The target is an SRPBCC domain-containing protein.

Target sequence: MEKMHFSIVIDAPKEKVWKTMLDEDTYRLWTDVFMPGSHYVGEWSEGSKILFLAPDESGKMSGMISRIKENRKYEYVSIEHRGEVEDGKEKEMEWAGALENYTFHEKDDKTEVLVDMDANEEFKEML

Starting minibinder: EEEEEEEEEEEEEEEEAKKIREFLSNPKLRAEAFDKLVEVLQKHFKKNGIEDFKSLAKLLSIPFYFPLYLRYQIYLERIKKLRQ

The predicted pose of the binder on its target:
Amino acid sequence: MEKMHFSIVIDAPKEKVWKTMLDEDTYRLWTDVFMPGSHYVGEWSEGSKILFLAPDESGKMSGMISRIKENRKYEYVSIEHRGEVEDGKEKEMEWAGALENYTFHEKDDKTEVLVDMDANEEFKEML
Amino acid sequence: EEEEEEEEEEEEEEEEAKKIREFLSNPKLRAEAFDKLVEVLQKHFKKNGIEDFKSLAKLLSIPFYFPLYLRYQIYLERIKKLRQ
Repeated sequence: MEKMHFSIVIDAPKEKVWKTMLDEDTYRLWTDVFMPGSHYVGEWSEGSKILFLAPDESGKMSGMISRIKENRKYEYVSIEHRGEVEDGKEKEMEWAGALENYTFHEKDDKTEVLVDMDANEEFKEML
Repeated sequence: EEEEEEEEEEEEEEEEAKKIREFLSNPKLRAEAFDKLVEVLQKHFKKNGIEDFKSLAKLLSIPFYFPLYLRYQIYLERIKKLRQ
């Protein structure tokens, strides 16, 4: 799988950027825009299993099975996607091990978020 | 009988992939979602000292679209193998 690297500069302190993205109450808030009822179950601590979930049309849970590969609070998080939840059932998939990594670097009162992920150029063009 | 279950599973997978494709390939839908995200962020995070809501929305779009991208890429690989 190809690897993609880019950065986004956000005019805010890194702790606020991190909390907005990852804290349970804020995560529910911004993900709800895309899929009503989105939330996660699990912990962000290194080595933890975490499920990113939303109800499907029938009310059954659908989403991702992931593991937190690394977590250095307010600095770096590495998420390893291992499978999906379909009709409330967990299923490990062939794409298990795809990485989604975020580095939060604070400079000049702004945060540069470096994104490193297992994705091709097609995904980059969608952003 | 087993063939019928496999055909039903393939039809369900194809339907899900079409929905994912619609999200991923439609710039208008993505722009509408982006605008709505900016609005929600402005409404709820203005008092937290964050004002750069467009850059924040760009960041937050990544973890939403990436799982859909993964599922669609795997579906495409399966179809490619079946047609060889």

All structures and changes in binding described here were predicted, and none was measured.

The first variant put glutamine in place of the binder's Leu59, serine in place of Ile62, threonine in place of Phe64 and methionine in place of Ile74. It ranked far lower than the start and had no reliable pose. Leu59 had nestled against the target's Ile8, Ile10 and Met21, Ile62 against its Phe6 and Val115, and Phe64 against its Phe34. Three polar replacements probably suited this hydrophobic surface poorly.

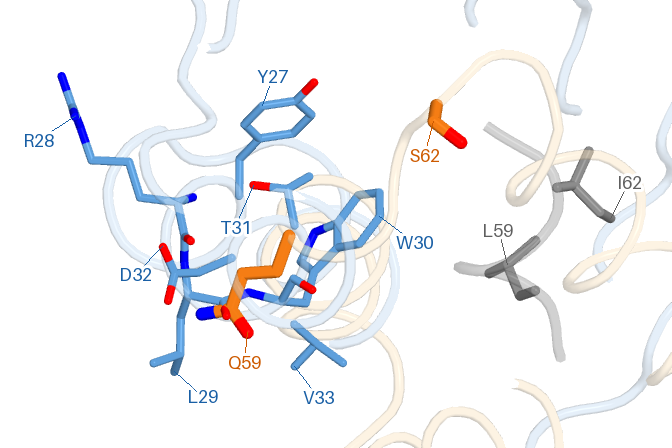
Serine at 62 and glutamine at 59 are overlaid on the earlier pose near target residues Tyr27 to Val33, with old side chains gray, new ones orange and the target blue. Dashes in these pictures mark polar contacts in a single prediction; the text follows the consensus of the predictions, so the two can differ.

With methionine in place of both Leu24 and Arg30, phenylalanine in place of Leu60 and histidine in place of Phe66, predicted binding was much weaker. The binder shifted, and position 30 lost its hydrogen bond to the target's Met126 backbone. Phe66 had lain against the target's His81, Met117 and Phe123, whereas the more polar histidine only grazed the surface.

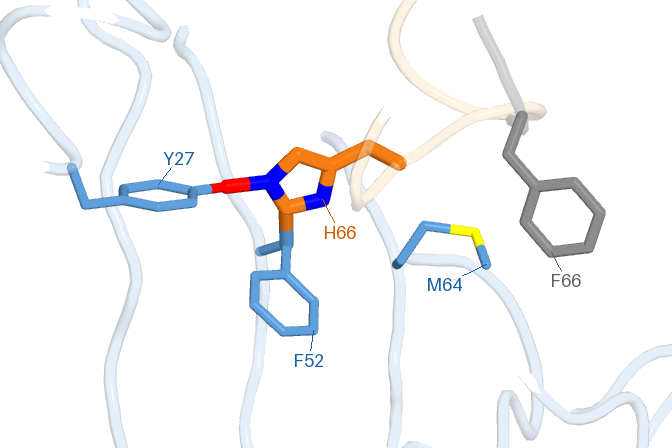
Histidine at 66 is shown in the new pose with target Tyr27, Phe52 and Met64.

Proline in place of Asn48, phenylalanine in place of Leu59, asparagine in place of Phe64 and threonine in place of Tyr69 ranked far lower, with no dependable pose. Asn48 had made a backbone hydrogen bond to the target's Lys16, and Tyr69 had bonded to its Asn120. Losing these, crowding position 59 or making 64 polar could each have contributed.

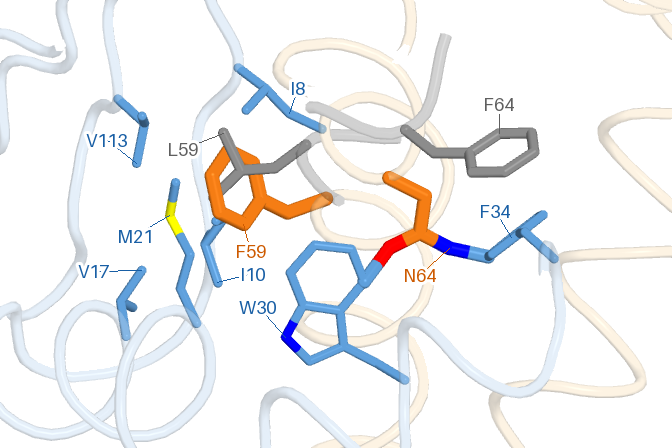
Phenylalanine at 59 and asparagine at 64 appear with target Ile8, Ile10, Trp30 and Phe34.

Next came methionine in place of both Glu16 and Arg71, leucine in place of Ile62 and tyrosine in place of Phe66. This variant ranked higher and became the running best. Tyr66 added a hydrogen bond to the target's Asp118 backbone, while Met71 traded a salt bridge with the target's Glu84 for packing against its Gly63 and Met64. Leu62 touched less than isoleucine had, and Met16 made no lasting contact. No single mutation could be credited.

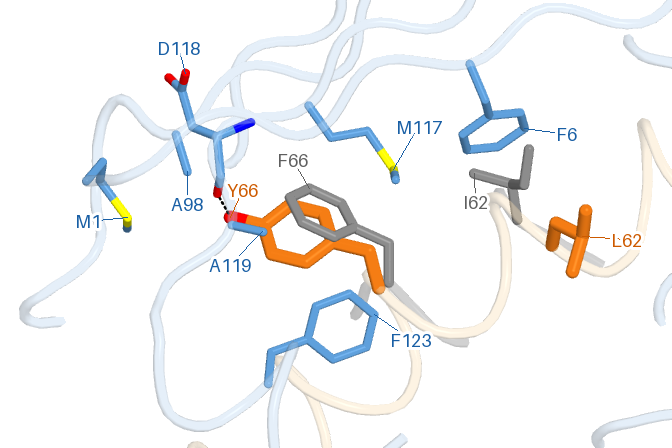
Tyrosine at 66 and leucine at 62 appear with target Phe6, Met117, Asp118 and Phe123.

Proline in place of Leu62, with methionine in place of Tyr69, was predicted to bind far more weakly than the running best and could not be placed reliably. Leu62 had touched the target's Phe6, and Tyr69 had hydrogen-bonded to its Asn120 and Glu122. A second proline beside the binder's Pro63 may also have distorted the third helix.

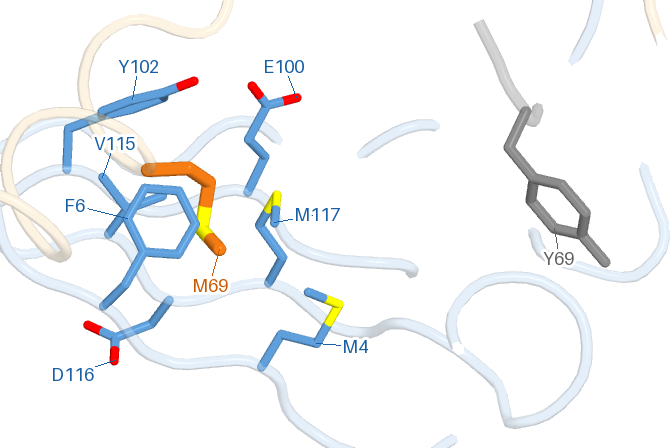
Methionine at 69 is overlaid on the earlier pose with target Phe6, Tyr102 and Met117.

Arginine in place of Lys36, glycine in place of Ser55, histidine in place of Gln73 and leucine in place of Ile74 ranked much lower. Arg36 and Leu74 kept the old contacts, and His73 exchanged the target's Trp95 for a hydrogen bond to its Glu122. Gly55 loosened its hold on the target's Ile10 and may have destabilized the helix, but the contacts hardly explained so large a drop.

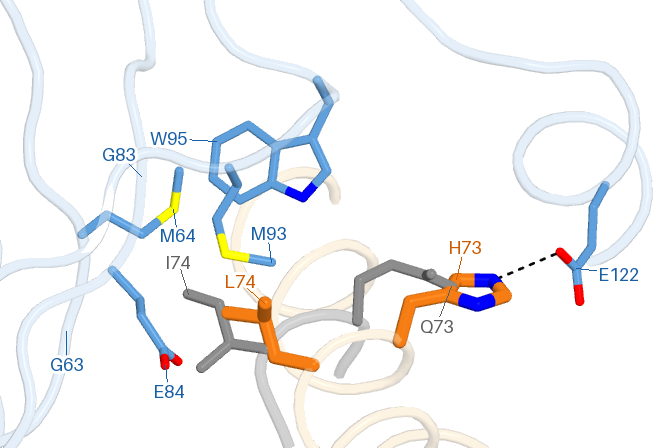
Leucine at 74 and histidine at 73 appear with target Met93, Trp95 and Glu122.

A variant with isoleucine in place of Asp52 and phenylalanine in place of Tyr66 also ranked far lower, and its pose was uncertain. Both original residues had hydrogen-bonded to the target's backbone, Asp52 at Asp11 and Tyr66 at Asp118. Since the start had accommodated Phe66, the loss of Asp52 was the likelier cause.

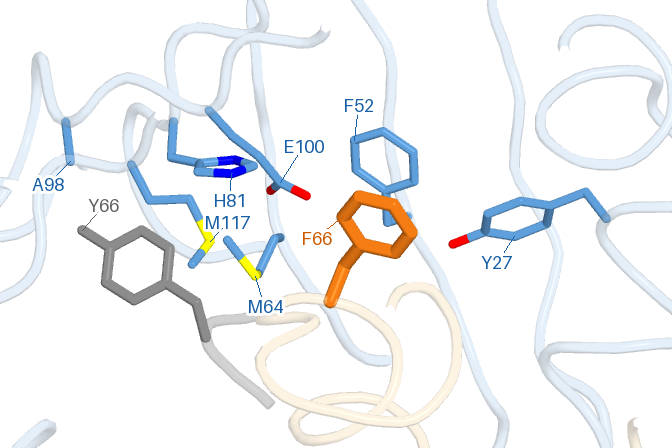
Phenylalanine at 66 is overlaid on the earlier pose with target His81, Glu100 and Met117.

Predicted binding was far weaker with glutamine in place of Arg30, leucine in place of Phe45, glutamate in place of Phe64 and asparagine in place of Ile74. No credible pose emerged. Phe64 had rested against the target's Trp30 and Phe34, and Ile74 against its Met93 and Trp95. Burying charged or polar groups there was probably costly.

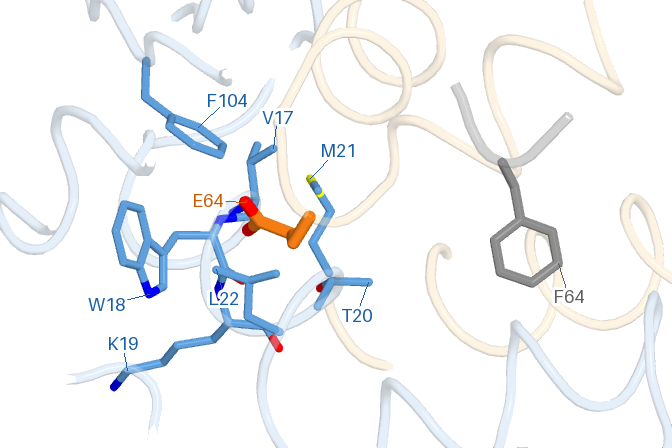
Glutamate at 64 is overlaid on the earlier pose with target Val17 to Leu22 and Phe104.

Serine in place of Pro63, together with arginine in place of Lys81, was predicted to bind more tightly and became the running best. Arg81 formed a salt bridge with the target's Glu84, despite lying near its Lys91, where lysine had made no stable contact. Ser63 kept only the target's Tyr102, but the binder's Leu62 now reached the target's Val115. Removing a proline may have relaxed the helix, though the two effects were not separated.

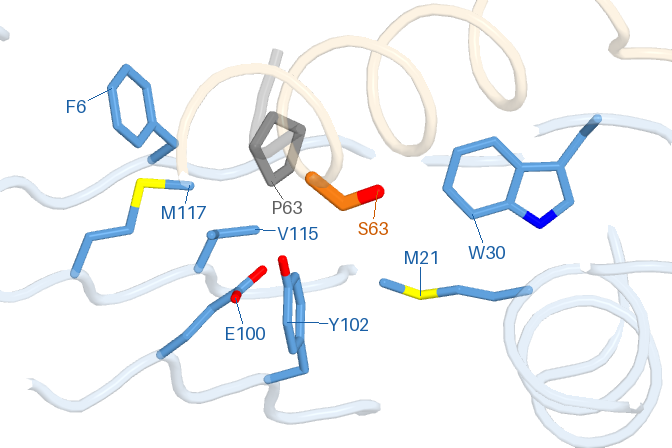
Serine at 63 appears with target Phe6, Trp30, Tyr102 and Val115.

Tyrosine in place of both Arg21 and Phe45, asparagine in place of Gly49 and phenylalanine in place of Leu68 left the ranking about level. Tyr45 hydrogen-bonded to the target's Thr20, and Phe68 reached its Met35. The binder's Asn48 and Asp52 lost their hydrogen bonds, perhaps offsetting those gains.

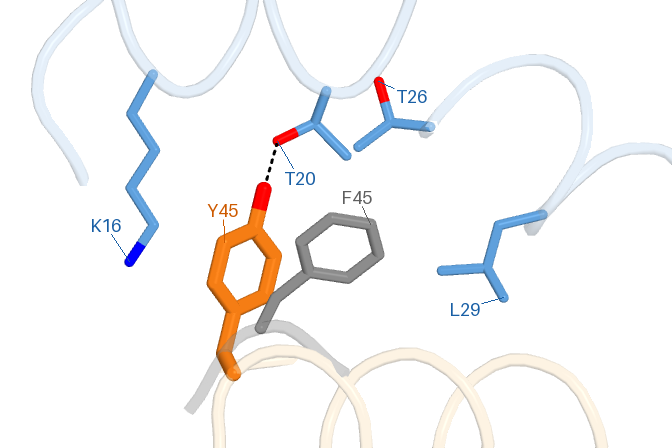
Tyrosine at 45 appears with target Lys16, Thr20, Thr26 and Leu29.

The variant with methionine in place of Arg21, tyrosine in place of Arg30 and leucine in place of both Phe64 and Tyr65 ranked lower. Tyr30 lost touch with the target's Leu127, and Leu64 no longer reached its Met35, while Leu65 stayed against its Phe123. Several modest packing losses may have added up.

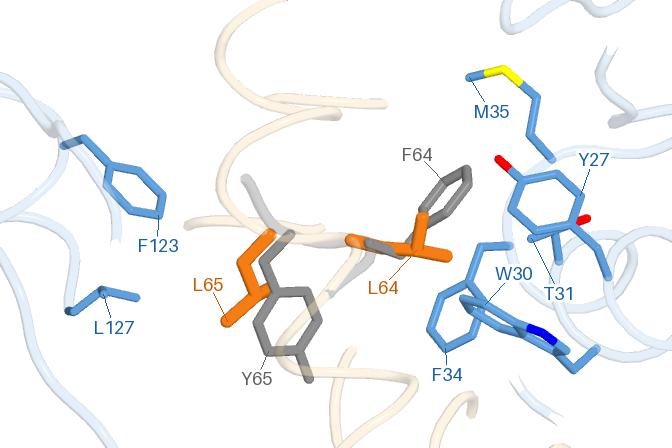
Leucines at 64 and 65 appear with target Trp30, Phe34, Met35 and Phe123.

Leucine in place of both Phe45 and Ile50, alanine in place of Gly49 and lysine in place of Tyr69 made predicted binding much weaker. The binder moved, and position 50 left the target's Ala12 and Lys16. Lys69 formed a salt bridge with the target's Glu122 but gave up packing against its Asn120, Phe123 and Met126, apparently a poor exchange.

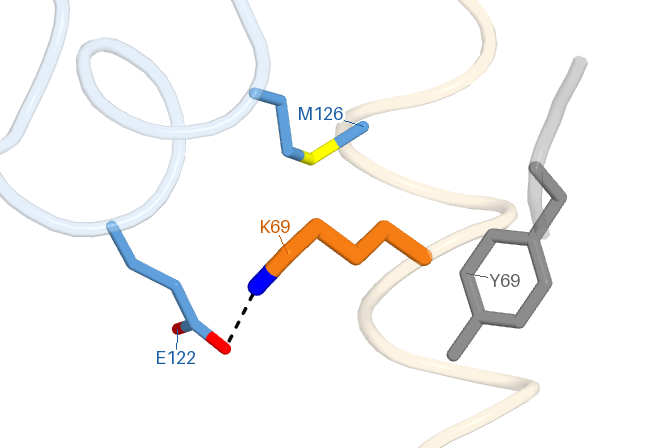
Lysine at 69 is shown in the new pose with target Glu122 and Met126.

The ranking hardly moved with arginine in place of both Lys36 and Lys58, methionine in place of Phe64 and phenylalanine in place of Tyr69. The arginines kept the lysines' contacts, and Met64 still covered the target's Trp30 and Phe34. Phe69 preserved the tyrosine's packing without its hydrogen bonds, suggesting that the ring mattered more than the hydroxyl.

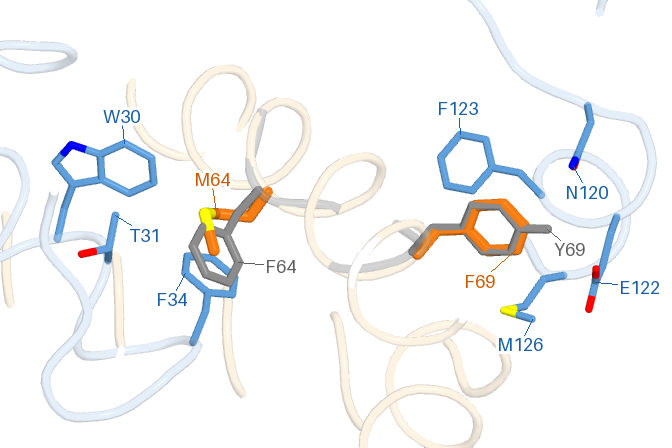
Phenylalanine at 69 and methionine at 64 appear with target Trp30, Phe34, Asn120 and Phe123.

Phenylalanine in place of Tyr66, this time with asparagine in place of Gln73, ranked about the same as the running best. Hydrogen bonds to the target's Asp118 and Glu122 disappeared, but Phe66 remained against its His81, Met117 and Phe123. Neither bond seemed essential, which strengthened the suspicion that Asp52 had mattered earlier.

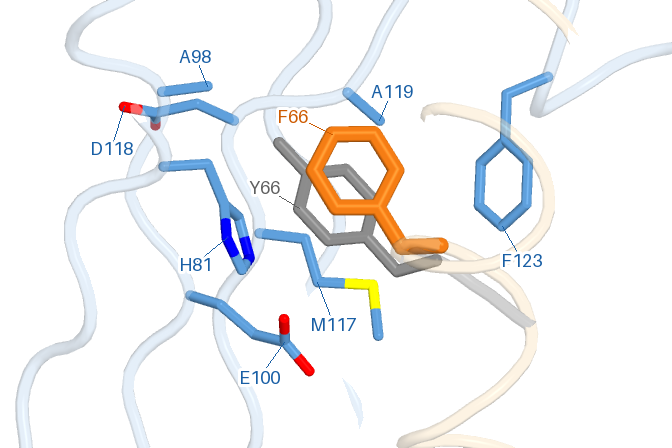
Phenylalanine at 66 appears with target His81, Met117, Asp118 and Phe123.

Predicted binding was essentially unchanged by arginine in place of His44, valine in place of Phe45, isoleucine in place of Leu62 and alanine in place of Ser63. Ile62 and Ala63 kept the target's Phe6 and Tyr102, respectively, and Arg44 kept its Leu29. Val45 only brushed the surface, so a ring there appeared dispensable.

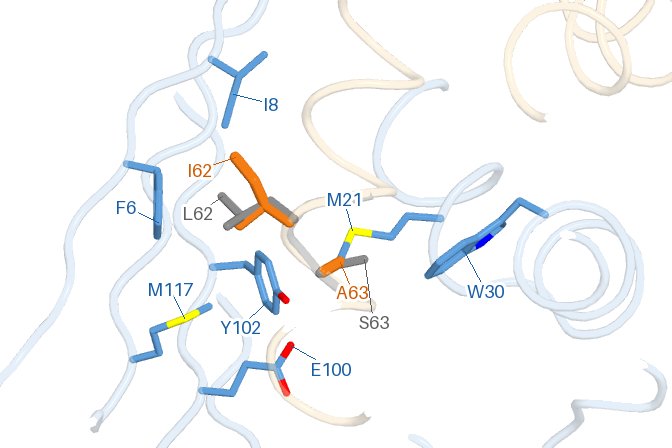
Isoleucine at 62 and alanine at 63 appear with target Phe6, Ile8 and Tyr102.

Histidine in place of Leu37, with tyrosine in place of Glu77, ranked lower. Tyr77 gained contact with the target's Lys91, but His37 lost its Trp30, and the binder's Ala33 and Lys36 lost their contacts too. A polar ring probably fitted this nonpolar patch less well than leucine.

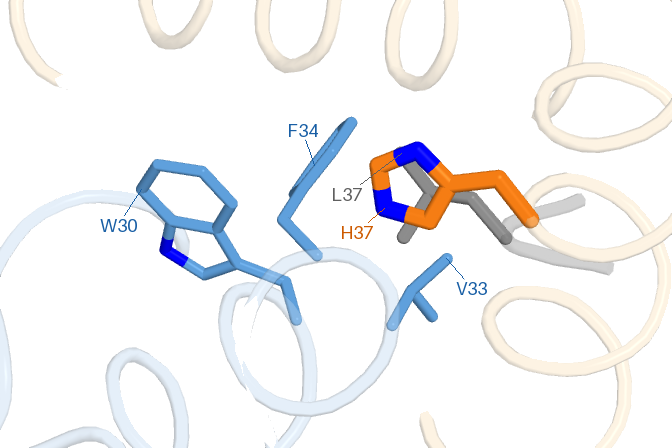
Histidine at 37 appears with target Trp30, Val33 and Phe34.

Weaker binding was predicted for methionine in place of Glu13, tyrosine in place of both Leu62 and Ser63, and isoleucine in place of Arg78. Met13 removed a like-charge encounter with the target's Glu86, and Tyr63 touched more of the target, including Met21 and Trp30. However, Tyr62 left the target's Val115 and Met117, and Ile78 forfeited salt bridges to its Glu84 and Glu86. Those losses, or crowding by the rings, may have prevailed.

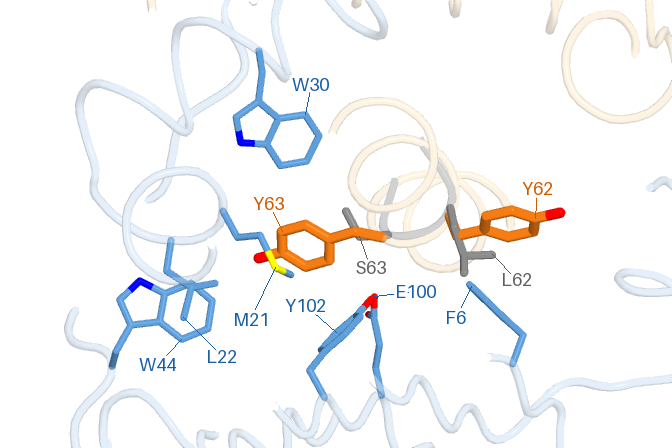
Tyrosines at 62 and 63 appear with target Phe6, Met21, Trp30 and Tyr102.

Serine in place of Leu24, isoleucine in place of both Ser63 and Tyr65, and phenylalanine in place of Gln73 ranked far lower. Ile63 added contacts with the target's Met21 and Trp30, but Ile65 left its Phe123, and Phe73 lost its Trp95 and the bond to its Glu122. Bulk at 63 may have disturbed the fit of neighboring residues.

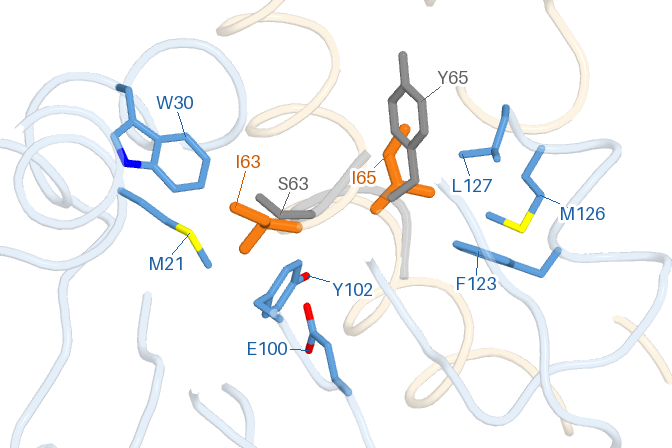
Isoleucines at 63 and 65 appear with target Trp30, Tyr102, Phe123 and Met126.

With aspartate in place of Lys18, alanine in place of Ser63, tyrosine in place of Phe64 and glutamate in place of Tyr65, the ranking stayed about even. Tyr64 retained its packing and added a hydrogen bond to the target's Ser38. Asp18 remained off the interface, while Ala63 and Glu65 made only glancing contact, suggesting that position 65 could do without a ring.

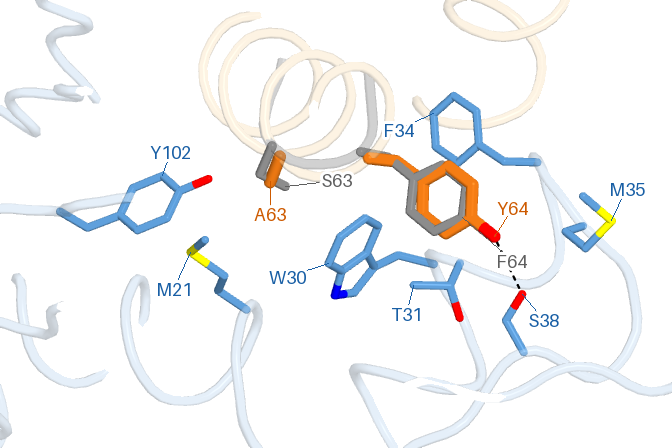
Tyrosine at 64 and alanine at 63 appear with target Trp30, Phe34, Ser38 and Tyr102.

The overall best design carried Met16, Leu62, Ser63, Tyr66, Met71 and Arg81. It ranked far higher than the start, and its interface was modelled with confidence.

Final sequence: EEEEEEEEEEEEEEEMAKKIREFLSNPKLRAEAFDKLVEVLQKHFKKNGIEDFKSLAKLLSLSFYYPLYLMYQIYLERIKRLRQ

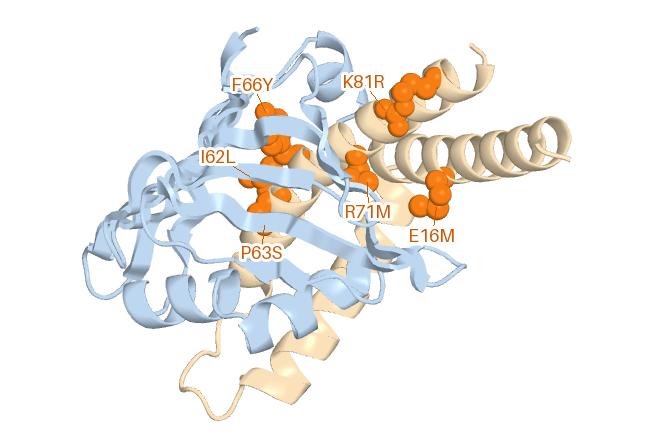
The final complex is shown with the target pale blue, the binder pale orange and side chains that differ from the start as orange spheres.

Although every variant combined mutations, the predictions favored a largely hydrophobic face on the binder's third helix. That meant leucine at 59 against the target's Ile8, Ile10 and Met21, leucine or isoleucine at 62 against its Phe6, and a small residue at 63 beside its Tyr102. Phenylalanine, tyrosine or methionine suited 64, against the target's Trp30 and Phe34, with Leu37 from the second helix alongside. Positions 66 and 69 favored phenylalanine or tyrosine around the target's Phe123. At the edges, the best design kept Asp52 against the target's Asp11 backbone, Ile74 against its Trp95, and arginines at 78 and 81 facing its Glu84. The predictions argued against small polar or charged replacements at 59, 62 or 64, proline at 62, bulk at 63, and giving up aromatic packing for a salt bridge at 69.